Engineer: The target is a DUF1330 domain-containing protein, with this sequence: MKGYWVAFVDVHDKDQYQNYLDLAPEALKKYGATMLSRGEEVTTIEGFSKAPDRAVVFEFESYEKALACYRSPEYQHARQQREGCSFAHILIMKGLN

The starting binder is an antibody Fv: VH: EVQLVQSGAEVKKPGASVKVSCKASGYIFTFYMIHWVRQAPGQGLEWIGGIRPYNGHTFYRRKFQGRVTMTADTSTSTVYMELSSLRSEDTAVYYCARIDEALRGFHYWGQGTLVTVSS VL: DVQVTQSPSSLSASVGDRVTITCRSSESLVNSGFQNILSWYLHKPGKAPQLLIYEASNRASGVPDRFSGSGSGTDFTLTISSLQPEDFATYYCQQNYYRPPTFGQGTKVEIK

Predicted structure:
Amino acid sequence: MKGYWVAFVDVHDKDQYQNYLDLAPEALKKYGATMLSRGEEVTTIEGFSKAPDRAVVFEFESYEKALACYRSPEYQHARQQREGCSFAHILIMKGLN
Amino acid sequence: EVQLVQSGAEVKKPGASVKVSCKASGYIFTFYMIHWVRQAPGQGLEWIGGIRPYNGHTFYRRKFQGRVTMTADTSTSTVYMELSSLRSEDTAVYYCARIDEALRGFHYWGQGTLVTVSS
Amino acid sequence: DVQVTQSPSSLSASVGDRVTITCRSSESLVNSGFQNILSWYLHKPGKAPQLLIYEASNRASGVPDRFSGSGSGTDFTLTISSLQPEDFATYYCQQNYYRPPTFGQGTKVEIK
Repeated sequence: MKGYWVAFVDVHDKDQYQNYLDLAPEALKKYGATMLSRGEEVTTIEGFSKAPDRAVVFEFESYEKALACYRSPEYQHARQQREGCSFAHILIMKGLN
Repeated sequence: EVQLVQSGAEVKKPGASVKVSCKASGYIFTFYMIHWVRQAPGQGLEWIGGIRPYNGHTFYRRKFQGRVTMTADTSTSTVYMELSSLRSEDTAVYYCARIDEALRGFHYWGQGTLVTVSS
Repeated sequence: DVQVTQSPSSLSASVGDRVTITCRSSESLVNSGFQNILSWYLHKPGKAPQLLIYEASNRASGVPDRFSGSGSGTDFTLTISSLQPEDFATYYCQQNYYRPPTFGQGTKVEIK
């Protein structure tokens, strides 16, 4: 079964957030992430107090691979770069197939 | 268990420097920032700055810019905060702290280090 | 910097009293997911601060249910429903939505 990583991010400091963007793709690629969507244009319909600055959907070969990616040293070092300059809502869910 | 253990109390003269250590255990040191917060007598809590141990990047509150230096030693899982050109108003208890990612708040604190600046 | 301001600066109360402390932020602290990034701490002399409330209204693990938080946006309240002897301390609100994180000036709760 596939794994799906869904994230919505408030970005307060775009220059500092770039440090995350410089590291995160390599970590995600190592665990086989495929970007299904990257919201440069986001419309909120229900359940948001305001539009997030970024939204993304990644697909992984499995739920366990997505979790392993998040917990990996590579991703955690990237995640640290967005601490204090952003707030992320991230969930990981199992696919149906 | 996450633990932050700080170095002991210091007595300094005005114009000197002090270096306080914070040894972390119970988690992967390079995954989280360590922050420094102080409380002067009769005053509230004040954030000083923080450091990312992974790459040594630091962030300082403007009033401390130029007087504070934070460093991290990944081999000993220890962060240091050095405050130079000490003044009497720098007398305070200095805490290191870490945010709990799920709580988005300072859940883990060192025991505090009293720094006394007296002539 | 985002300022957070507490009221009152101090108060006197007896064991069993209901205590209310307010915190006002100069900027809205609500994120896109309706979470308010505002924490409350208890601080006693000689001890490290203790996180009581996170995200405005959630109790940290081990915090008694007499402590409750409420509010959103810029206005927040900490309530102690029935004050206990161990609750005489200084309380701080703190925003961590914007850098730098900032604390209120504190509210000292003293025994009457």

Where do they meet?

Analyst: The VH loops lie mainly against a helical stretch of the target from Pro73 to Gln81 and reach Glu83 beyond it. The VL loops cover strand residues Asp10, Phe87 and His89, along with loop residues such as His12, Ser49 and Lys50. Binder residues carry VH or VL, the rest are the target's, and numbering is sequential along each chain. All structures and binding outcomes here are computed predictions, with none measured experimentally.

Engineer: What happens with glutamine in place of VH Thr30 and serine in place of VL Tyr97?

Analyst: Predicted binding is much weaker than at the start. VH Thr30 originally hydrogen-bonds to His77 and Gln80, while VL Tyr97 bonds to Asp10 and Lys50 and rests against His12 and Phe87. The variant cannot be placed reliably, so its contacts are unknown.

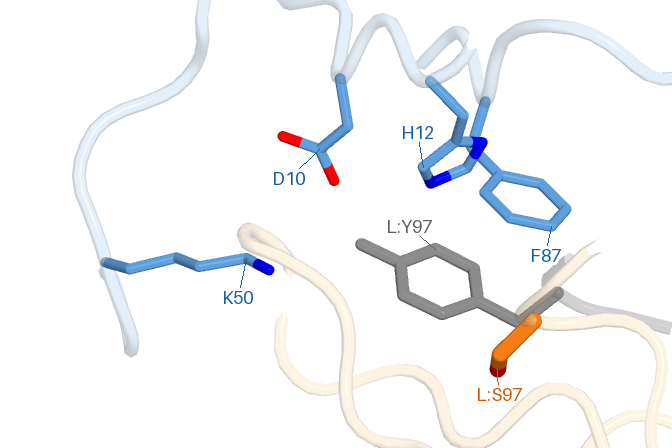
Serine (orange) in place of VL Tyr97 (gray), with target Asp10, His12, Lys50 and Phe87 in blue. Here and below, any dashes link polar atoms that lie close in one sampled model; the text counts only contacts that most of the models share.

Engineer: And methionine in place of VH Phe31, with glycine in place of VH Asn55?

Analyst: Predicted affinity is far lower, with no dependable pose. The changes remove a ring lying against Pro73, Gln76 and His77 and an amide bonded to Gln81. Either loss could matter.

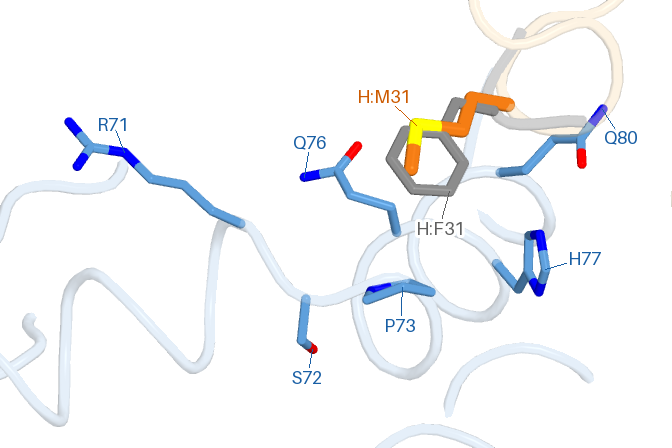
Methionine in place of VH Phe31, with target Pro73, Gln76 and His77.

Engineer: What about serine in place of VH Tyr54 and aspartate in place of VL Asn31?

Analyst: Predicted binding is about the same, so the start remains the running best. Serine trades packing against His77 for hydrogen bonds to Gln80 and Gln81, while VH Thr30 loses its bonds. Aspartate keeps the links to Ser49 and His89 but puts negative charge near Asp10. Gains and costs may cancel.

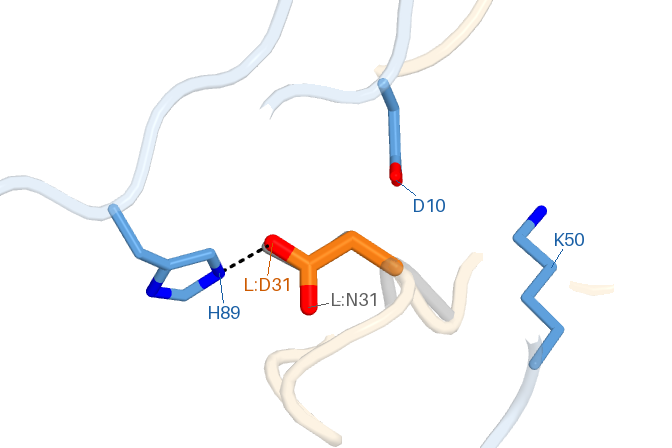
Aspartate in place of VL Asn31, with target Asp10, Lys50 and His89.

Engineer: Tyrosine in place of VH Thr30, with asparagine in place of VH Tyr54?

Analyst: That gives weaker predicted binding. Both original residues touch His77, so disturbing its surroundings may be the cost, but the new pose is too uncertain to tell.

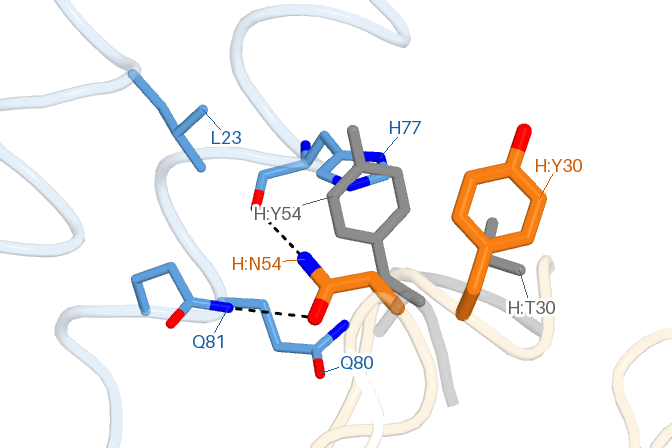
Asparagine in place of VH Tyr54 and tyrosine in place of VH Thr30, with target Leu23, His77, Gln80 and Gln81.

Engineer: How about tryptophan in place of VH Pro53 and threonine in place of VL Asn31?

Analyst: Predicted affinity is higher, and both changes enter the running best. Tryptophan, like proline, only grazes Gln80. Threonine keeps the hydrogen bonds to Ser49 and His89 and shifts its packing from His89 to Phe87. Its hydroxyl and methyl may suit this partly polar, partly aromatic patch, though the pair does not separate the two effects.

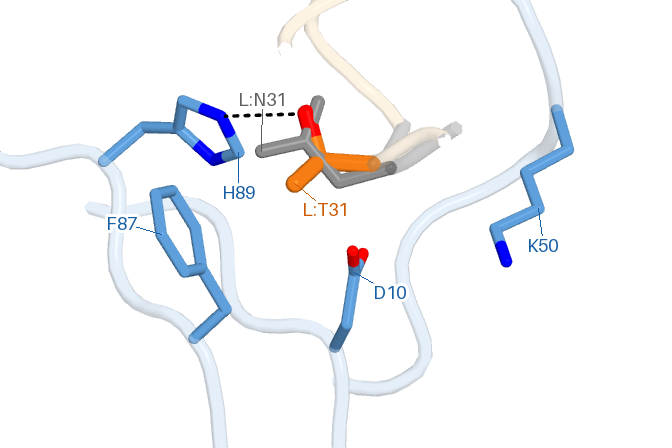
Threonine in place of VL Asn31, with target Asp10, Phe87 and His89.

Engineer: Histidine in place of VH Phe31, plus tyrosine in place of VL Ile37?

Analyst: Predicted binding is much weaker than for the running best, and no trustworthy pose emerges. Histidine brings a more polar ring to the helix, and tyrosine may crowd Phe87 where isoleucine fits.

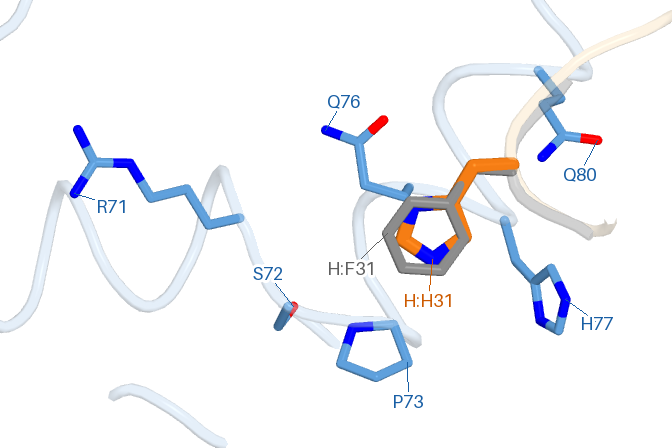
Histidine in place of VH Phe31, with target Pro73, Gln76 and His77.

Engineer: What does leucine in place of VL Thr31 do?

Analyst: It lowers predicted affinity. Leucine lies against Asp10, Phe87 and His89, but the hydrogen bonds to Ser49 and His89 disappear, as does the backbone bond between VL Ser32 and Ser49. Hydrophobic contact apparently cannot replace that polar network.

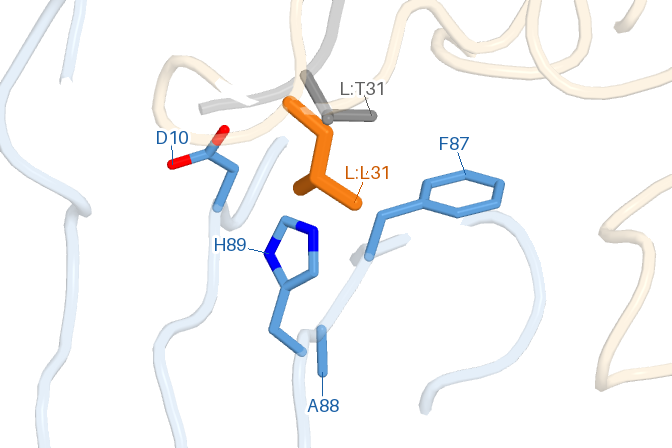
Leucine in place of VL Thr31, with target Asp10, Phe87 and His89.

Engineer: And isoleucine in place of VH Phe31, with phenylalanine in place of VL Tyr97?

Analyst: Predicted affinity is far lower, and the arrangement is unresolved. The VH change removes the flat ring against the helix, and the VL change removes the hydroxyl serving Asp10, His12 and Lys50. Neither can be blamed alone.

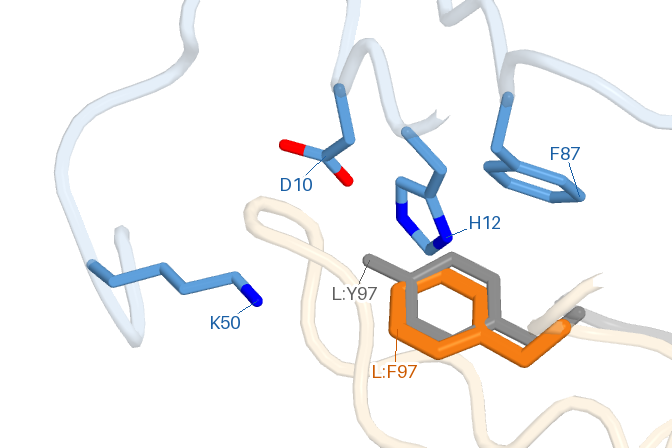
Phenylalanine in place of VL Tyr97, with target Asp10, His12 and Lys50.

Engineer: Phenylalanine in place of VH Tyr32, with valine in place of VL Tyr97?

Analyst: Predicted binding holds about level, and neither change is kept. VH position 32 scarcely reaches the target either way. Valine retains packing and a backbone bond with His12 but loses tyrosine's side-chain bonds, while VL Arg99 gains a salt bridge to Asp13. The tyrosine therefore seems replaceable here, perhaps helped by that bridge.

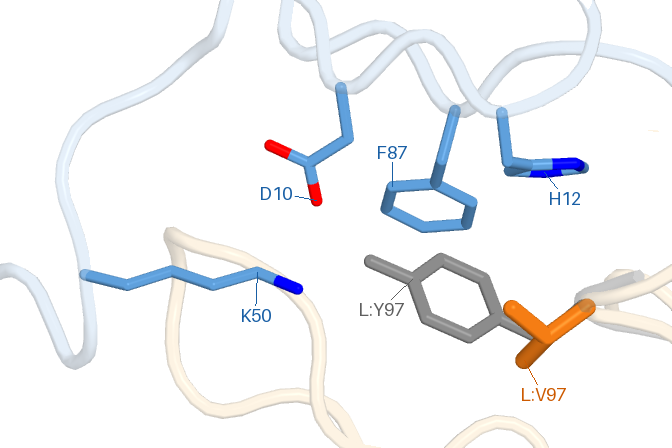
Valine in place of VL Tyr97, with target Asp10, His12 and Lys50.

Engineer: What about asparagine in place of VL Gly33?

Analyst: Predicted affinity is essentially unchanged, so glycine stays. Asparagine leans on His89, which glycine only brushes, but the added contact brings no evident benefit.

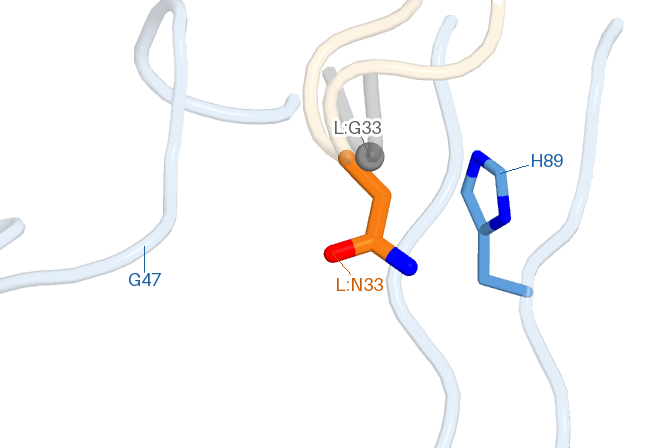
Asparagine in place of VL Gly33, with target Gly47 and His89.

Engineer: Alanine in place of VH Arg52, and glycine in place of VL Phe34?

Analyst: Predicted binding is stronger, making this the running best. Alanine keeps arginine's contact with Gln80 but not Gln81, and glycine gives up the ring's packing along Gly47, Phe48 and Ser49. These losses do not explain the gain. Less bulk might let the loops settle more easily.

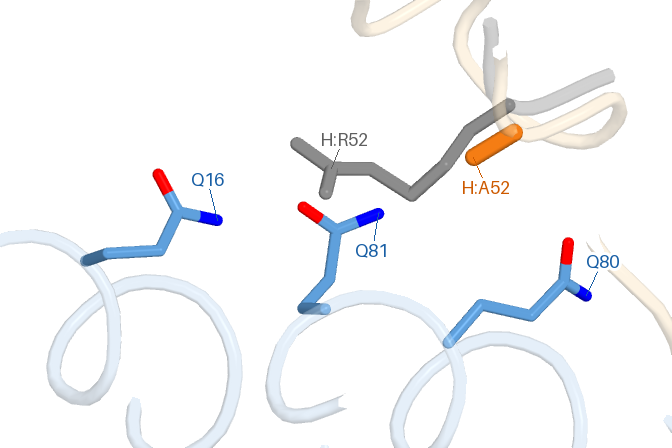
Alanine in place of VH Arg52, with target Gln16, Gln80 and Gln81.

Engineer: How does aspartate in place of VL Ser32 fare?

Analyst: Predicted affinity is far lower, with no reliable placement. Serine hydrogen-bonds to Asp10, pairs backbones with Ser49 and nestles against Lys50 and Pro52. A larger, negative side chain probably crowds this spot and repels Asp10.

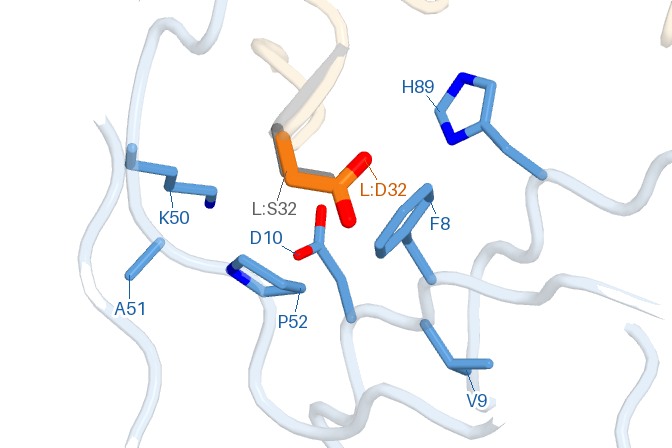
Aspartate in place of VL Ser32, with target Asp10, Lys50 and Pro52.

Engineer: And histidine in place of VL Arg99?

Analyst: Predicted binding hardly moves, and arginine stays. Histidine still touches Gly84 but loses the bonds to the backbone of Glu83 and Gly84, suggesting that they contribute little overall.

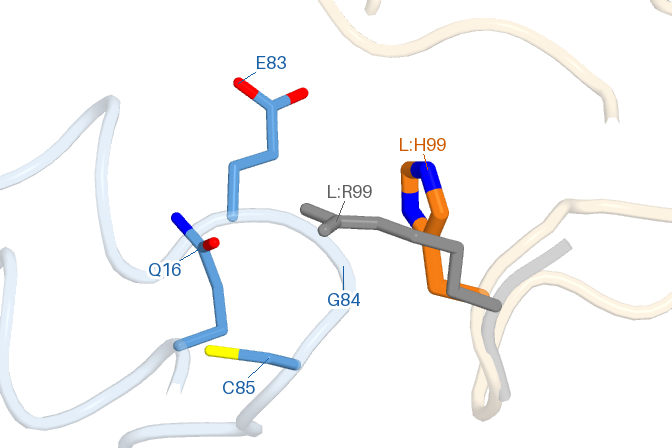
Histidine in place of VL Arg99, with target Glu83 and Gly84.

Engineer: Tryptophan in place of VH Asn55, with tyrosine in place of VL Ile37?

Analyst: The pair gives much weaker predicted binding and an uncertain pose. Bulky rings replace the amide bonded to Gln81 and the branched side chain against Phe87. Both variants with this tyrosine fare badly, which casts suspicion on it without isolating it.

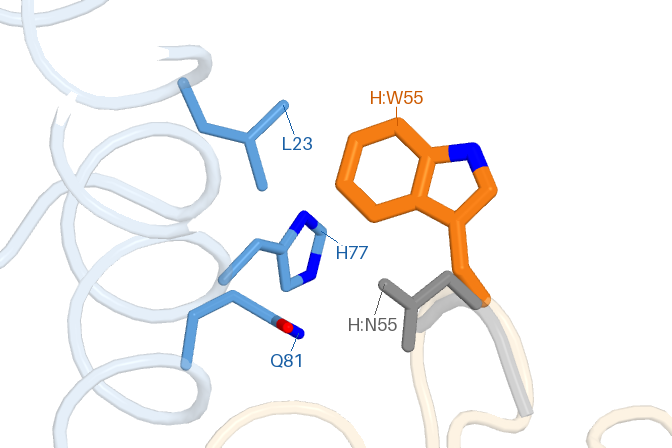
Tryptophan in place of VH Asn55, laid onto the earlier design's pose, with target Leu23, His77 and Gln81.

Engineer: What about glutamate in place of VH Tyr54?

Analyst: Predicted affinity is about the same, and tyrosine is retained. Glutamate also rests against His77, so its methylene groups may stand in for the ring.

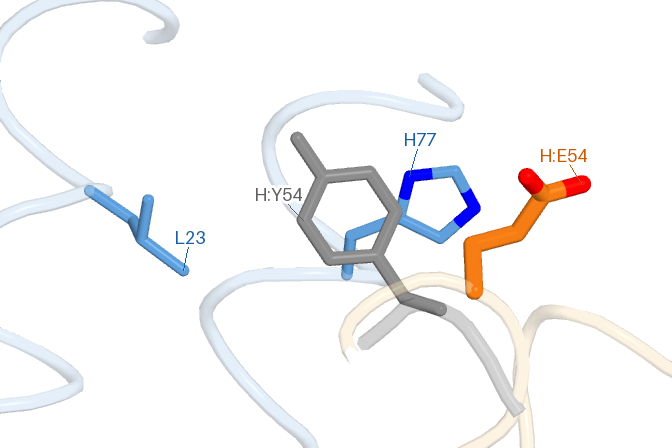
Glutamate in place of VH Tyr54, with target Leu23 and His77.

Engineer: And proline in place of VH Trp53?

Analyst: Predicted binding is stronger, so the starting proline returns to the running best. Both residues merely skim Gln80, but neighboring contacts shift. VH Thr30 and VH Phe31 gain contacts with His77 and VH Tyr54 reaches Leu23, while others lapse, including VL Thr31 against Phe87. Proline may help by shaping its loop. This also hints that threonine drove the earlier paired gain.

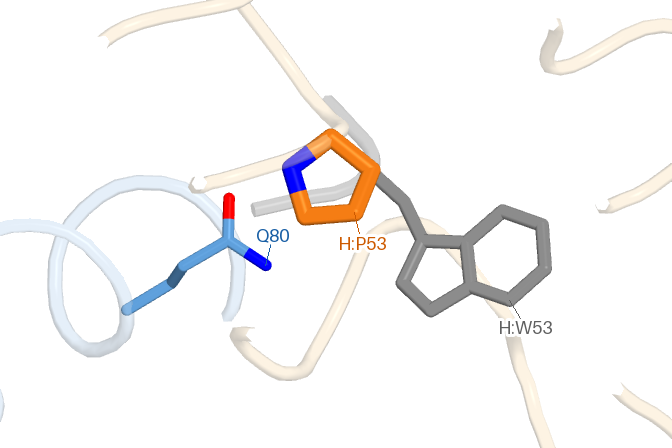
Proline in place of VH Trp53, with target Gln80.

Engineer: What does aspartate in place of VH Tyr54 do?

Analyst: Predicted affinity is far lower. Aspartate touches and hydrogen-bonds to His77 but loses Leu23 and the backbone bond to Gln80. VH Thr30 and VH Phe31 also lose His77, and VH Asn55 loses Gln81. Since serine and glutamate are tolerated in earlier backgrounds, neither size nor charge alone explains this. A charge held close to the backbone may unsettle this particular arrangement.

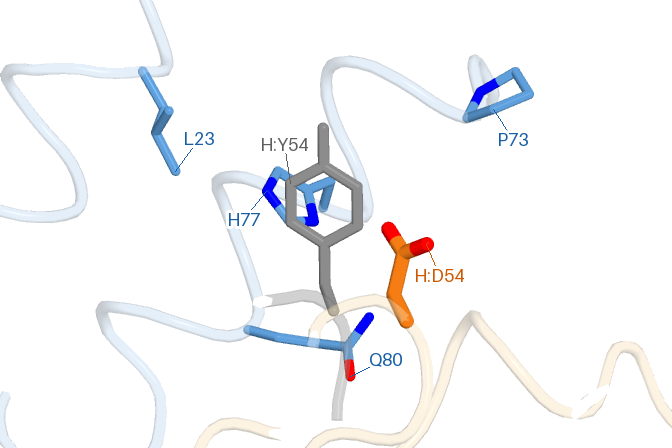
Aspartate in place of VH Tyr54, with target Leu23, His77 and Gln80.

Engineer: Which design is best overall?

Analyst: It carries alanine in place of VH Arg52, threonine in place of VL Asn31 and glycine in place of VL Phe34. Its predicted binding is much stronger than the start's, and its interface is modelled with confidence. Its sequence is: VH: EVQLVQSGAEVKKPGASVKVSCKASGYIFTFYMIHWVRQAPGQGLEWIGGIAPYNGHTFYRRKFQGRVTMTADTSTSTVYMELSSLRSEDTAVYYCARIDEALRGFHYWGQGTLVTVSS VL: DVQVTQSPSSLSASVGDRVTITCRSSESLVTSGGQNILSWYLHKPGKAPQLLIYEASNRASGVPDRFSGSGSGTDFTLTISSLQPEDFATYYCQQNYYRPPTFGQGTKVEIK

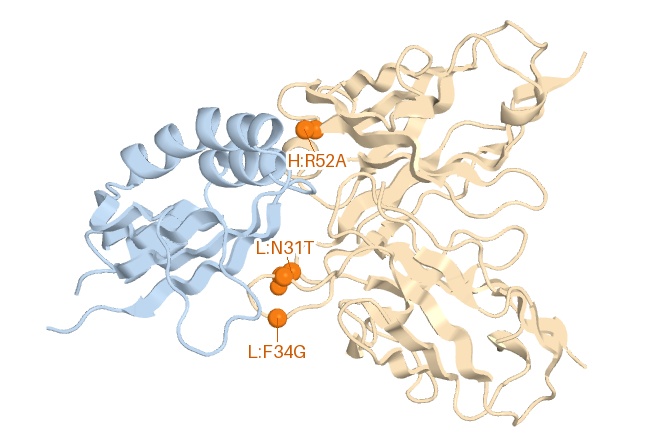
The final complex, with the target pale blue, the binder pale orange and side chains that differ from the start as orange spheres.

Engineer: So what does this target want from a binder?

Analyst: Around Asp10 and His89, the predictions favor small hydrogen-bonding side chains, namely VL Ser32 and VL Thr31. Along the helix, they favor VH Tyr54 against Leu23 and His77, with VH Pro53 beside it. VH Phe31 and VL Ile37 supply hydrophobic packing, and VH Thr30 and VH Asn55 supply hydrogen bonds, though the case for keeping these four rests on paired changes. Small residues at VH 52 and VL 34 are favored together, while VL Tyr97 and VL Arg99 allow some substitution despite their contacts.

The predictions argue against aspartate at VL 32 or VH 54 and leucine at VL 31. Less certainly, they also disfavor replacing VH Phe31 or putting tyrosine at VL 37.